The target was the pEK499-p136 HEPN domain-containing protein from Vibrio: MDSEGMEALAVSKSNVSTIVWATLCLEQKMERVLTDFFFGKFCGFDPKRHLFEKELLESSAMQFSFKKKLVQKVCVEHQGLSGKKSSKLQGALKRVMEVRNAFAHGQMTLDAKDGVVLNFYSGEHKKFRLNEKFWLNVEADFQTAEELLSEIIT

The starting binder was an antibody Fv: VH: EVQLVQSGAEVKKPGESLKISCKGSGYSLTSPFFGWVRQMPGKGLEWMGDIFLYNSATTYSEKFKVQVTISADKSISTAYLQWSSLKASDTAMYYCARAKGGFHYGSGPILAYWGQGTLVTVSS VL: DIVMTQTPLSLSVTPGQPASISCRSSQSLVNSDGNSNLHWYLQKPGQSPQLLIYKVSNRLSGVPDRFSGSGSGTDFTLKISRVEAEDVGVYYCSQRRGLPATFGQGTKVEIK

Here is the predicted structure of the unmutated complex.
């Protein structure tokens, strides 16, 4: 592996750290949408809200995908997104989750032909070529999800 | 809009310590890098290093690696540049910069948004 | 270290006329995906540096289209099609292909 390939691999690993952090931020925004729906935005301290946040939302049993599904149901019921925007949010969150999961379970390698590649299993063997287009698409999905979740919260 | 606000000008004596700050505002989930750049009086720009806000991983120019410490507090989106013992030759303008939004591919961050600068004067 | 050499170091331009600044790197700036990691900055008098162009030819949002960048490998050019009074300052090329990141010496652009 030459020095250029090693540098590209190191940059890709830094981007994975960014994915982890950005995904946590999106998850926290989803949690805020859910708590605001059930308890209102300005309820002050409420033992039921505190229990909900600490024991359900923050538990390891409450996964990103389940929070995404609940947010969708909240949007259908009456939280300030149009059906088109709600569908766009769900698509972005799904792709963010898929990318996060691929990096959590996959293995990055340097391929002579394809550059840095993430190899992973998701029903079948798959790979992502970690090139400029891949990273631009991931960035767009994070930006879309963040903007639409923030619209709901405000 | 992305905004970077640096701490105010400093006048110090040789041997004193100093920590200057750069606070970012405006959300960018995918652009967590802060960089530091020195400009000595009447001179050009010198890259000192950068820091990945989320895990505090730093990359230093070898010239500055033992002279300064770069750190961050991610809870308040702030990067720091710190000297344990200033020298007269540390007199300069110090800029922080934040990388252009987006994931990086190929090589390192592209410093797109710059603070106003912090003038550090070290004289006896 | 990758040395970045700018020419000219000083440029005096009649308003409305074109200007051209050359930047040469001591090593290739091409990364593994074929892009060159060469960037252009402007530091106006009394101001912080501002990014104009990244990766050779991409204008940052808000940068006027009279600025254009070209080149590859080791030879790069910044062009201003019609210099205006607000374009006065020192222009720097920069690379982050290798460590440390480095800047050219700067090209001071003035209006005649």

The site was almost entirely helical, with target residues from E4 to K29 forming one part and N131 to E146 the other. All three heavy-chain CDRs lay against it, while the light chain reached target glutamates E4, E7 and E132. Numbering runs sequentially along each chain, not by an antibody scheme. Every structure and change in binding here came from a prediction model's assessment of the interface, and none was measured.

Trial 1 combined heavy-chain L29I, F33Y and S107Y with light-chain D33E. Heavy-chain L29 had rested against target A22, C25, L26 and E146, the other two had only grazed the surface, and light-chain D33 had sat near the like-charged target E132. With these mutations, binding was predicted to improve, and the variant became the baseline. Heavy-chain I29 kept the same neighbours and added a backbone hydrogen bond to target E146, while neither tyrosine engaged appreciably. That bond, or less repulsion at light-chain E33, may have helped, but no mutation was isolated.

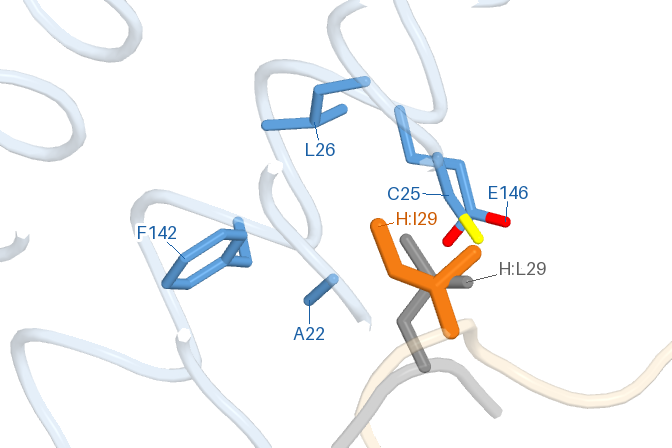
Heavy-chain L29I, with the old side chain gray, the new one orange, and target A22, C25, L26, F142 and E146 blue. Each close-up shows one of several predicted models, with close polar atoms joined by dashes; only those that persist from model to model count as bonds in the text.

Trial 2 paired heavy-chain Y54F with light-chain P100S. The tyrosine had leaned on target W21, and the proline had no lasting contact. The variant's predicted affinity stayed level with the baseline, which was kept. Heavy-chain F54 met target V20, W21 and L24, a sensible hydrophobic match that brought no evident net gain.

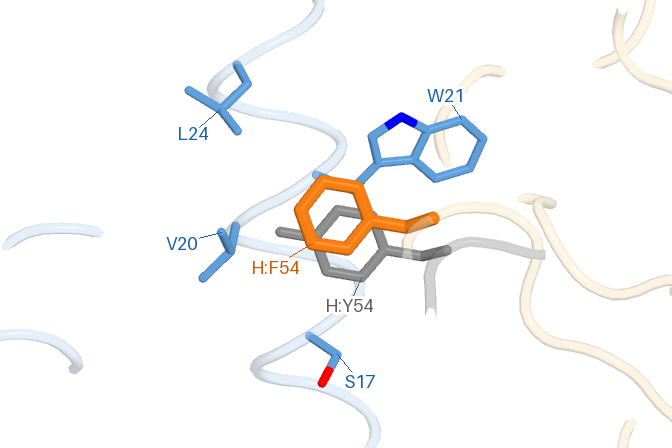
Heavy-chain Y54F beside target S17, V20, W21 and L24.

Trial 3 made heavy-chain F103K alone. This CDR-H3 ring had spanned both parts of the site, touching target N15, T18, I19, W135, V138, E139 and F142. The mutation was predicted to impair binding severely. No reliable pose emerged, but a flexible, charged lysine presumably suited the pocket's nonpolar lining poorly.

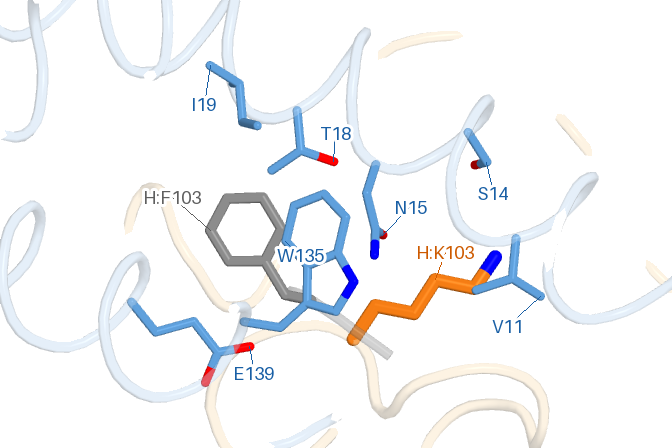
Heavy-chain F103K with target N15, T18, I19, W135 and E139.

Trial 4 introduced heavy-chain Y54R, N55S, F103V and Y105H. Y54 had touched target W21, N55 had no steady partner, F103 had filled its pocket, and Y105 had covered target N131, E132 and W135. With these changes, binding was expected to be badly compromised. The complex could not be modelled with confidence. Replacing three large aromatics probably cost packing, though the blame could not be divided.

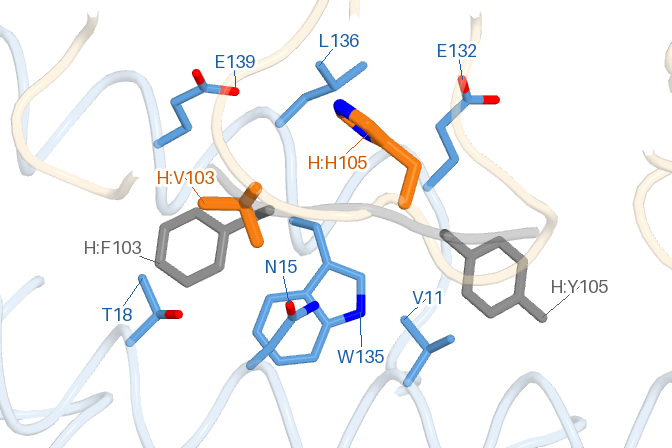
Heavy-chain Y105H and F103V near target N15, T18, E132, W135 and E139.

Trial 5 tested heavy-chain F103S, replacing the ring that lay against target I19, W135 and F142. Computed affinity sank far below the baseline, and the binder's placement was uncertain. Since serine is uncharged, the loss suggested that removing the hydrophobic bulk was damaging in itself.

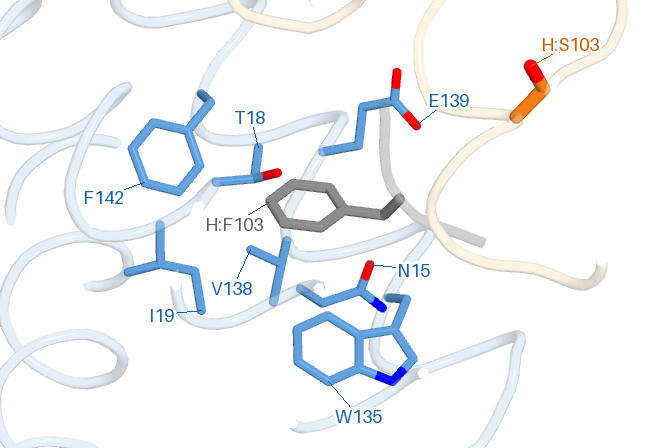
Heavy-chain F103S laid onto the baseline pose, among target I19, W135, V138 and F142.

Trial 6 made light-chain N35R, at a CDR-L1 asparagine that had hydrogen-bonded to target E132. The mutation made no real difference to predicted binding and was not retained. The arginine formed a salt bridge with the same glutamate. Light-chain K55 already paired with that residue, so another positive charge may have had little to add.

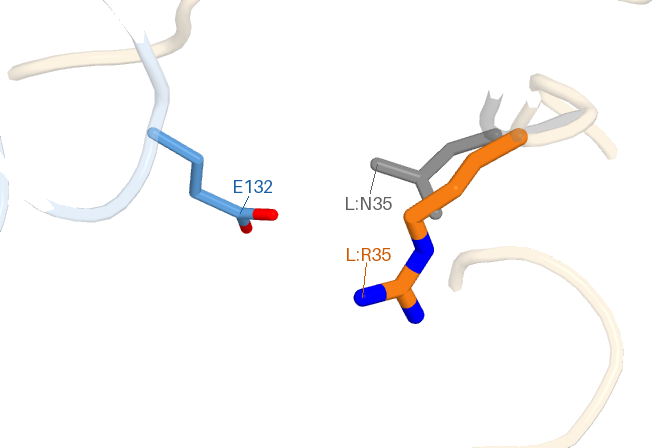
Light-chain N35R and target E132, with the old binder laid onto the new pose.

Trial 7 joined the heavy-chain reversion I29L to heavy-chain S56L. I29 had contacted target A22, C25, L26 and E146, whereas S56 in CDR-H2 had no stable contact. With both in place, binding was predicted to weaken. There was no trustworthy pose to inspect. The result fitted a preference for β-branched isoleucine, but S56L could equally have been responsible.

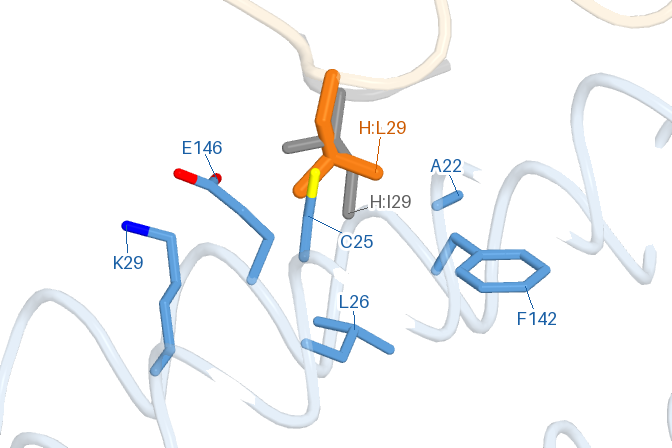
Heavy-chain I29L near target A22, C25, L26 and E146.

Trial 8 combined heavy-chain S28F and light-chain E33L. The serine had brushed target Q143 and E146, and the glutamate had skimmed N131 and E132. Modelled affinity remained about that of the baseline, which stood. The new ring only grazed target E146 and the leucine found no partner, although heavy-chain Y27 now met E146. Both positions seemed too peripheral to bury a hydrophobic group.

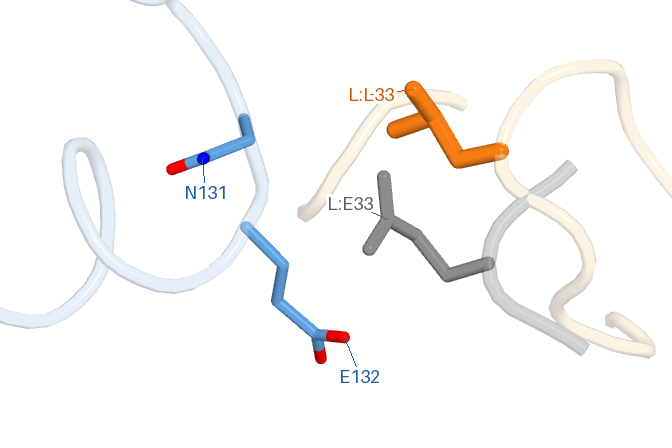
Light-chain E33L beside target N131 and E132.

Trial 9 brought together heavy-chain F103Y and G106Y with light-chain N35Y and K55N. The phenylalanine had occupied its pocket, the glycine had just reached target E7, and both light-chain residues had bonded to target E132. The set was predicted to impair binding greatly, and gave no dependable pose. A buried hydroxyl, a crowded CDR-H3 and lost partners for E132 were all plausible causes.

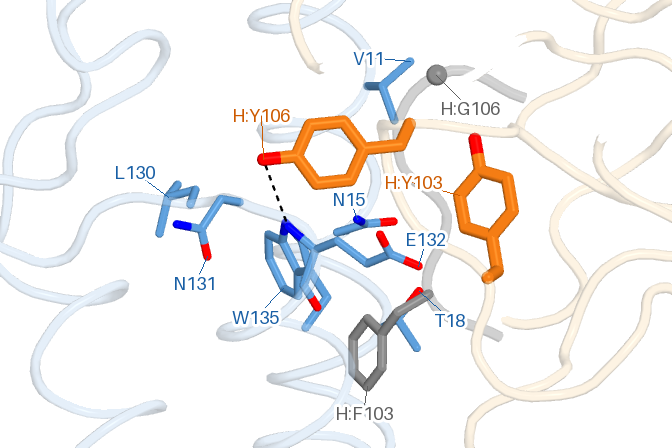
Heavy-chain F103Y and G106Y with target V11, N15, T18, E132 and W135.

Trial 10 made heavy-chain S28Y, P32E and F103M plus light-chain K55N. The first two residues had touched the target only lightly, F103 had sat in the pocket, and the lysine had formed a salt bridge with target E132. With these mutations, binding was expected to suffer heavily. The geometry was unresolved, but losing the ring and making the binder more negative against an acidic site could both have hurt.

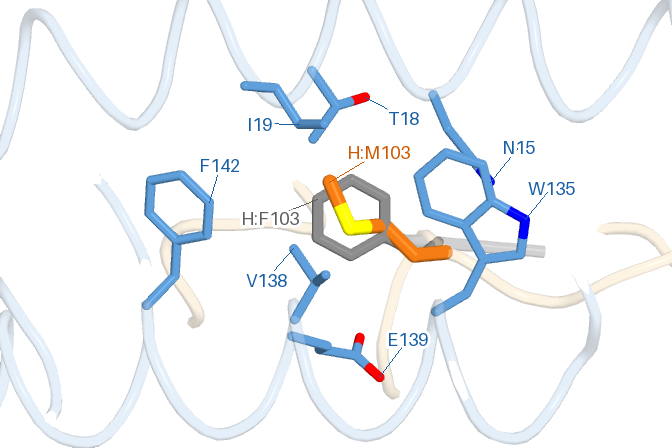
Heavy-chain F103M among target I19, W135, V138 and F142.

Trial 11 paired heavy-chain T30S and G102L. T30 had hydrogen-bonded to target E139 and rested on F142, while G102 had made glancing contact with N15, T18 and E139. Predicted affinity rose far above the baseline, and both mutations were carried forward. Heavy-chain L102 lay against target E139 and F142, with a backbone hydrogen bond to E139. Heavy-chain S30 let go of the target, and I29 lost its hydrogen bond. Leucine probably covered this patch better than threonine had, perhaps with serine making room, but neither was introduced alone.

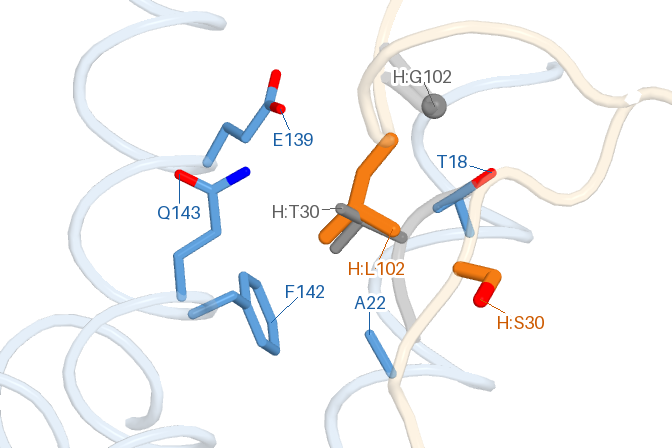
Heavy-chain G102L and T30S near target T18, E139 and F142.

Trial 12 introduced heavy-chain F103H and H104Y. Next to the pocket-filling phenylalanine, H104 had touched target V11 and made a backbone hydrogen bond to N15. The pair was predicted to weaken binding sharply, and no convincing pose was found. Histidine's smaller, polar ring was probably a poor substitute for phenylalanine, though the tyrosine may also have interfered.

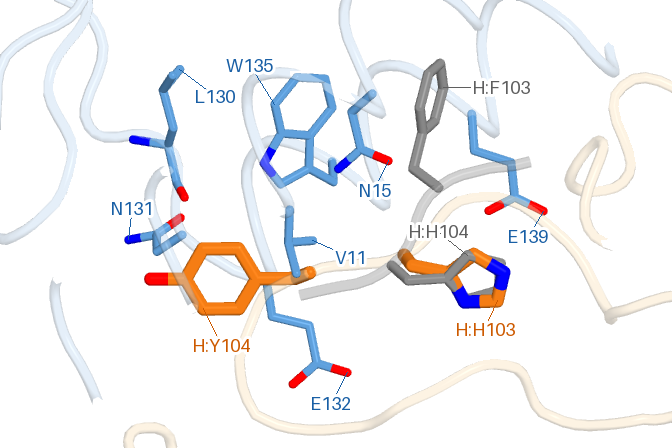
Heavy-chain F103H and H104Y laid onto the baseline pose, with target V11, N15, W135 and E139.

Trial 13 tested heavy-chain S28N, where the serine had only skirted target E146. With this mutation, predicted binding was essentially untouched, so the baseline stayed. The asparagine reached target K29, but heavy-chain L102 lost contact with target F142, as did light-chain E33 with target E132. The gain and losses may have cancelled.

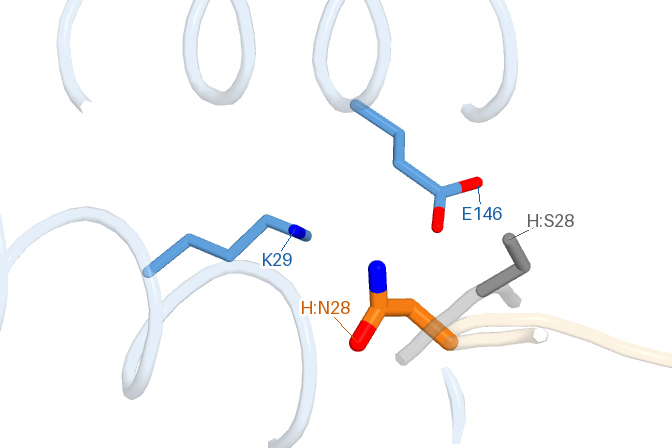
Heavy-chain S28N with target K29 and E146.

Trial 14 made heavy-chain I29L, Y54F, L102G and Y107D. On the target, I29 had met C25, L26 and E146, Y54 had met S17 and W21, L102 had covered E139 and F142, and Y107 had brushed E132. Computed affinity fell far below the baseline, without a reliable pose. Removing the leucine at 102 and putting an aspartate near target E132 were likely liabilities, though their effects could not be separated.

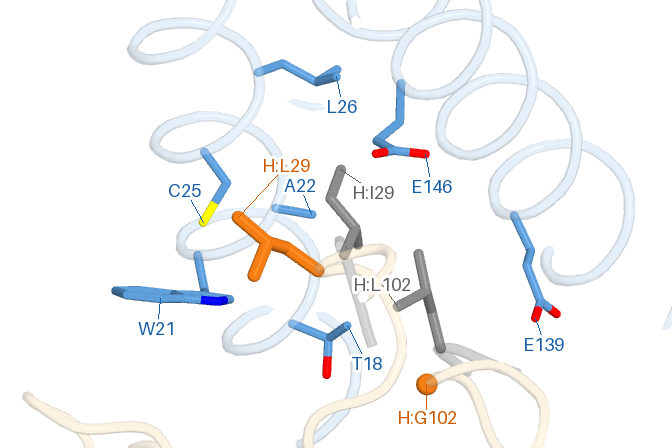
Heavy-chain I29L and L102G with target A22, C25, L26, E139 and E146.

Trial 15 repeated heavy-chain F103S on the newer baseline, where the ring had kept all its pocket contacts. The mutation was predicted to impair binding severely. The pose shifted, leaving the serine against target L136, and heavy-chain I29 came away from target C25 and L26, as did heavy-chain L102 from target F142. The ring apparently helped hold the surrounding interface in register.

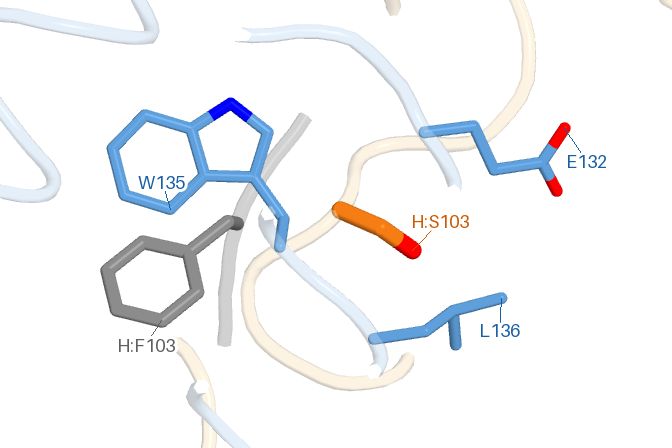
Heavy-chain F103S near target E132, W135 and L136, with the old binder laid onto the new pose.

Trial 16 combined heavy-chain S28R, Y54T, N55L and F103Q. S28 and N55 had grazed target E146 and S17 respectively, Y54 had lain on S17 and W21, and F103 had filled the pocket. With these substitutions, binding was expected to be greatly compromised. The binder could not be placed reliably, but exchanging two packed rings for polar groups was a reasonable explanation.

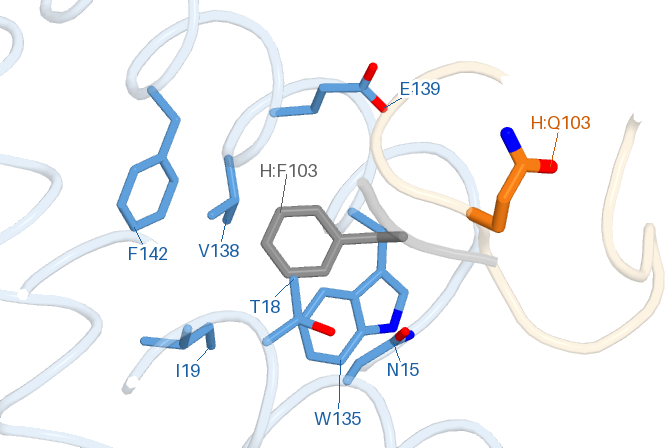
Heavy-chain F103Q laid onto the baseline pose, among target I19, W135, V138 and F142.

Trial 17 made heavy-chain Y54F alone, at the tyrosine that had rested on target S17 and W21. Predicted affinity rose above the baseline, and the mutation was kept. The ring now also touched target T18, and heavy-chain I29 regained its backbone hydrogen bond to target E146. Shedding the hydroxyl may have let the ring settle more closely. Any such benefit seemed to depend on context, since trials 2 and 14 had included this mutation alongside others without a net gain.

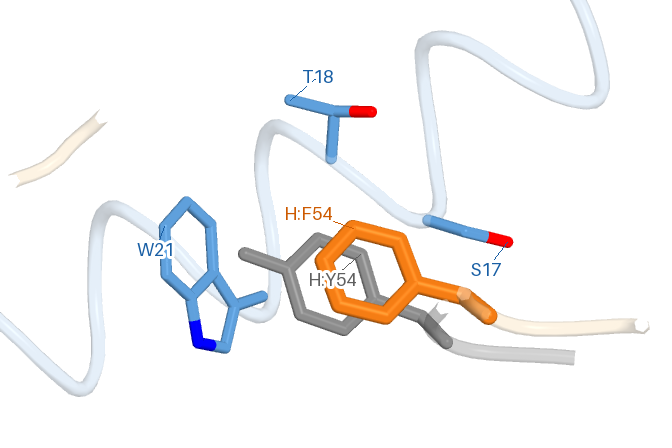
Heavy-chain Y54F against target S17, T18 and W21.

That variant was the best overall, with predicted binding far better than at the start. It carried heavy-chain L29I, T30S, F33Y, Y54F, G102L and S107Y, together with light-chain D33E.

Its sequence was: VH: EVQLVQSGAEVKKPGESLKISCKGSGYSISSPYFGWVRQMPGKGLEWMGDIFLFNSATTYSEKFKVQVTISADKSISTAYLQWSSLKASDTAMYYCARAKGLFHYGYGPILAYWGQGTLVTVSS VL: DIVMTQTPLSLSVTPGQPASISCRSSQSLVNSEGNSNLHWYLQKPGQSPQLLIYKVSNRLSGVPDRFSGSGSGTDFTLKISRVEAEDVGVYYCSQRRGLPATFGQGTKVEIK

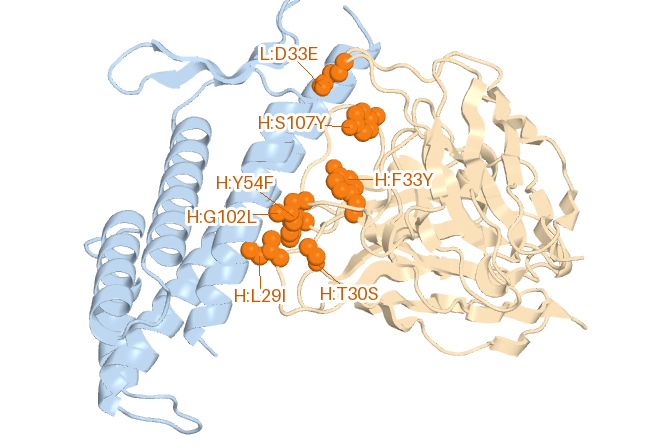
The final complex, with the target pale blue, the binder pale orange, and side chains differing from the start as orange spheres.

Above all, the predictions favored phenylalanine at heavy-chain 103, seated among target I19, W135, V138 and F142. Every variant that replaced it fared far worse, although only lysine and serine were tested alone. Around it they favored hydrophobic heavy-chain side chains: leucine at 102 over target E139 and F142, accompanied by serine at 30; phenylalanine at 54 against target T18 and W21; and, less certainly, isoleucine at 29 against target C25 and L26.

The favored design also kept heavy-chain H104 bonded through the backbone to target N15, heavy-chain Y105 on target W135, light-chain N35 and K55 as polar partners for target E132, and light-chain R97 paired with target E4. Larger residues at heavy-chain 28 and arginine at light-chain 35 offered no predicted gain. The changes to avoid were small, polar or charged residues in the central pocket and, more tentatively, stripping the neighbouring aromatics or adding negative charge opposite the target's glutamates.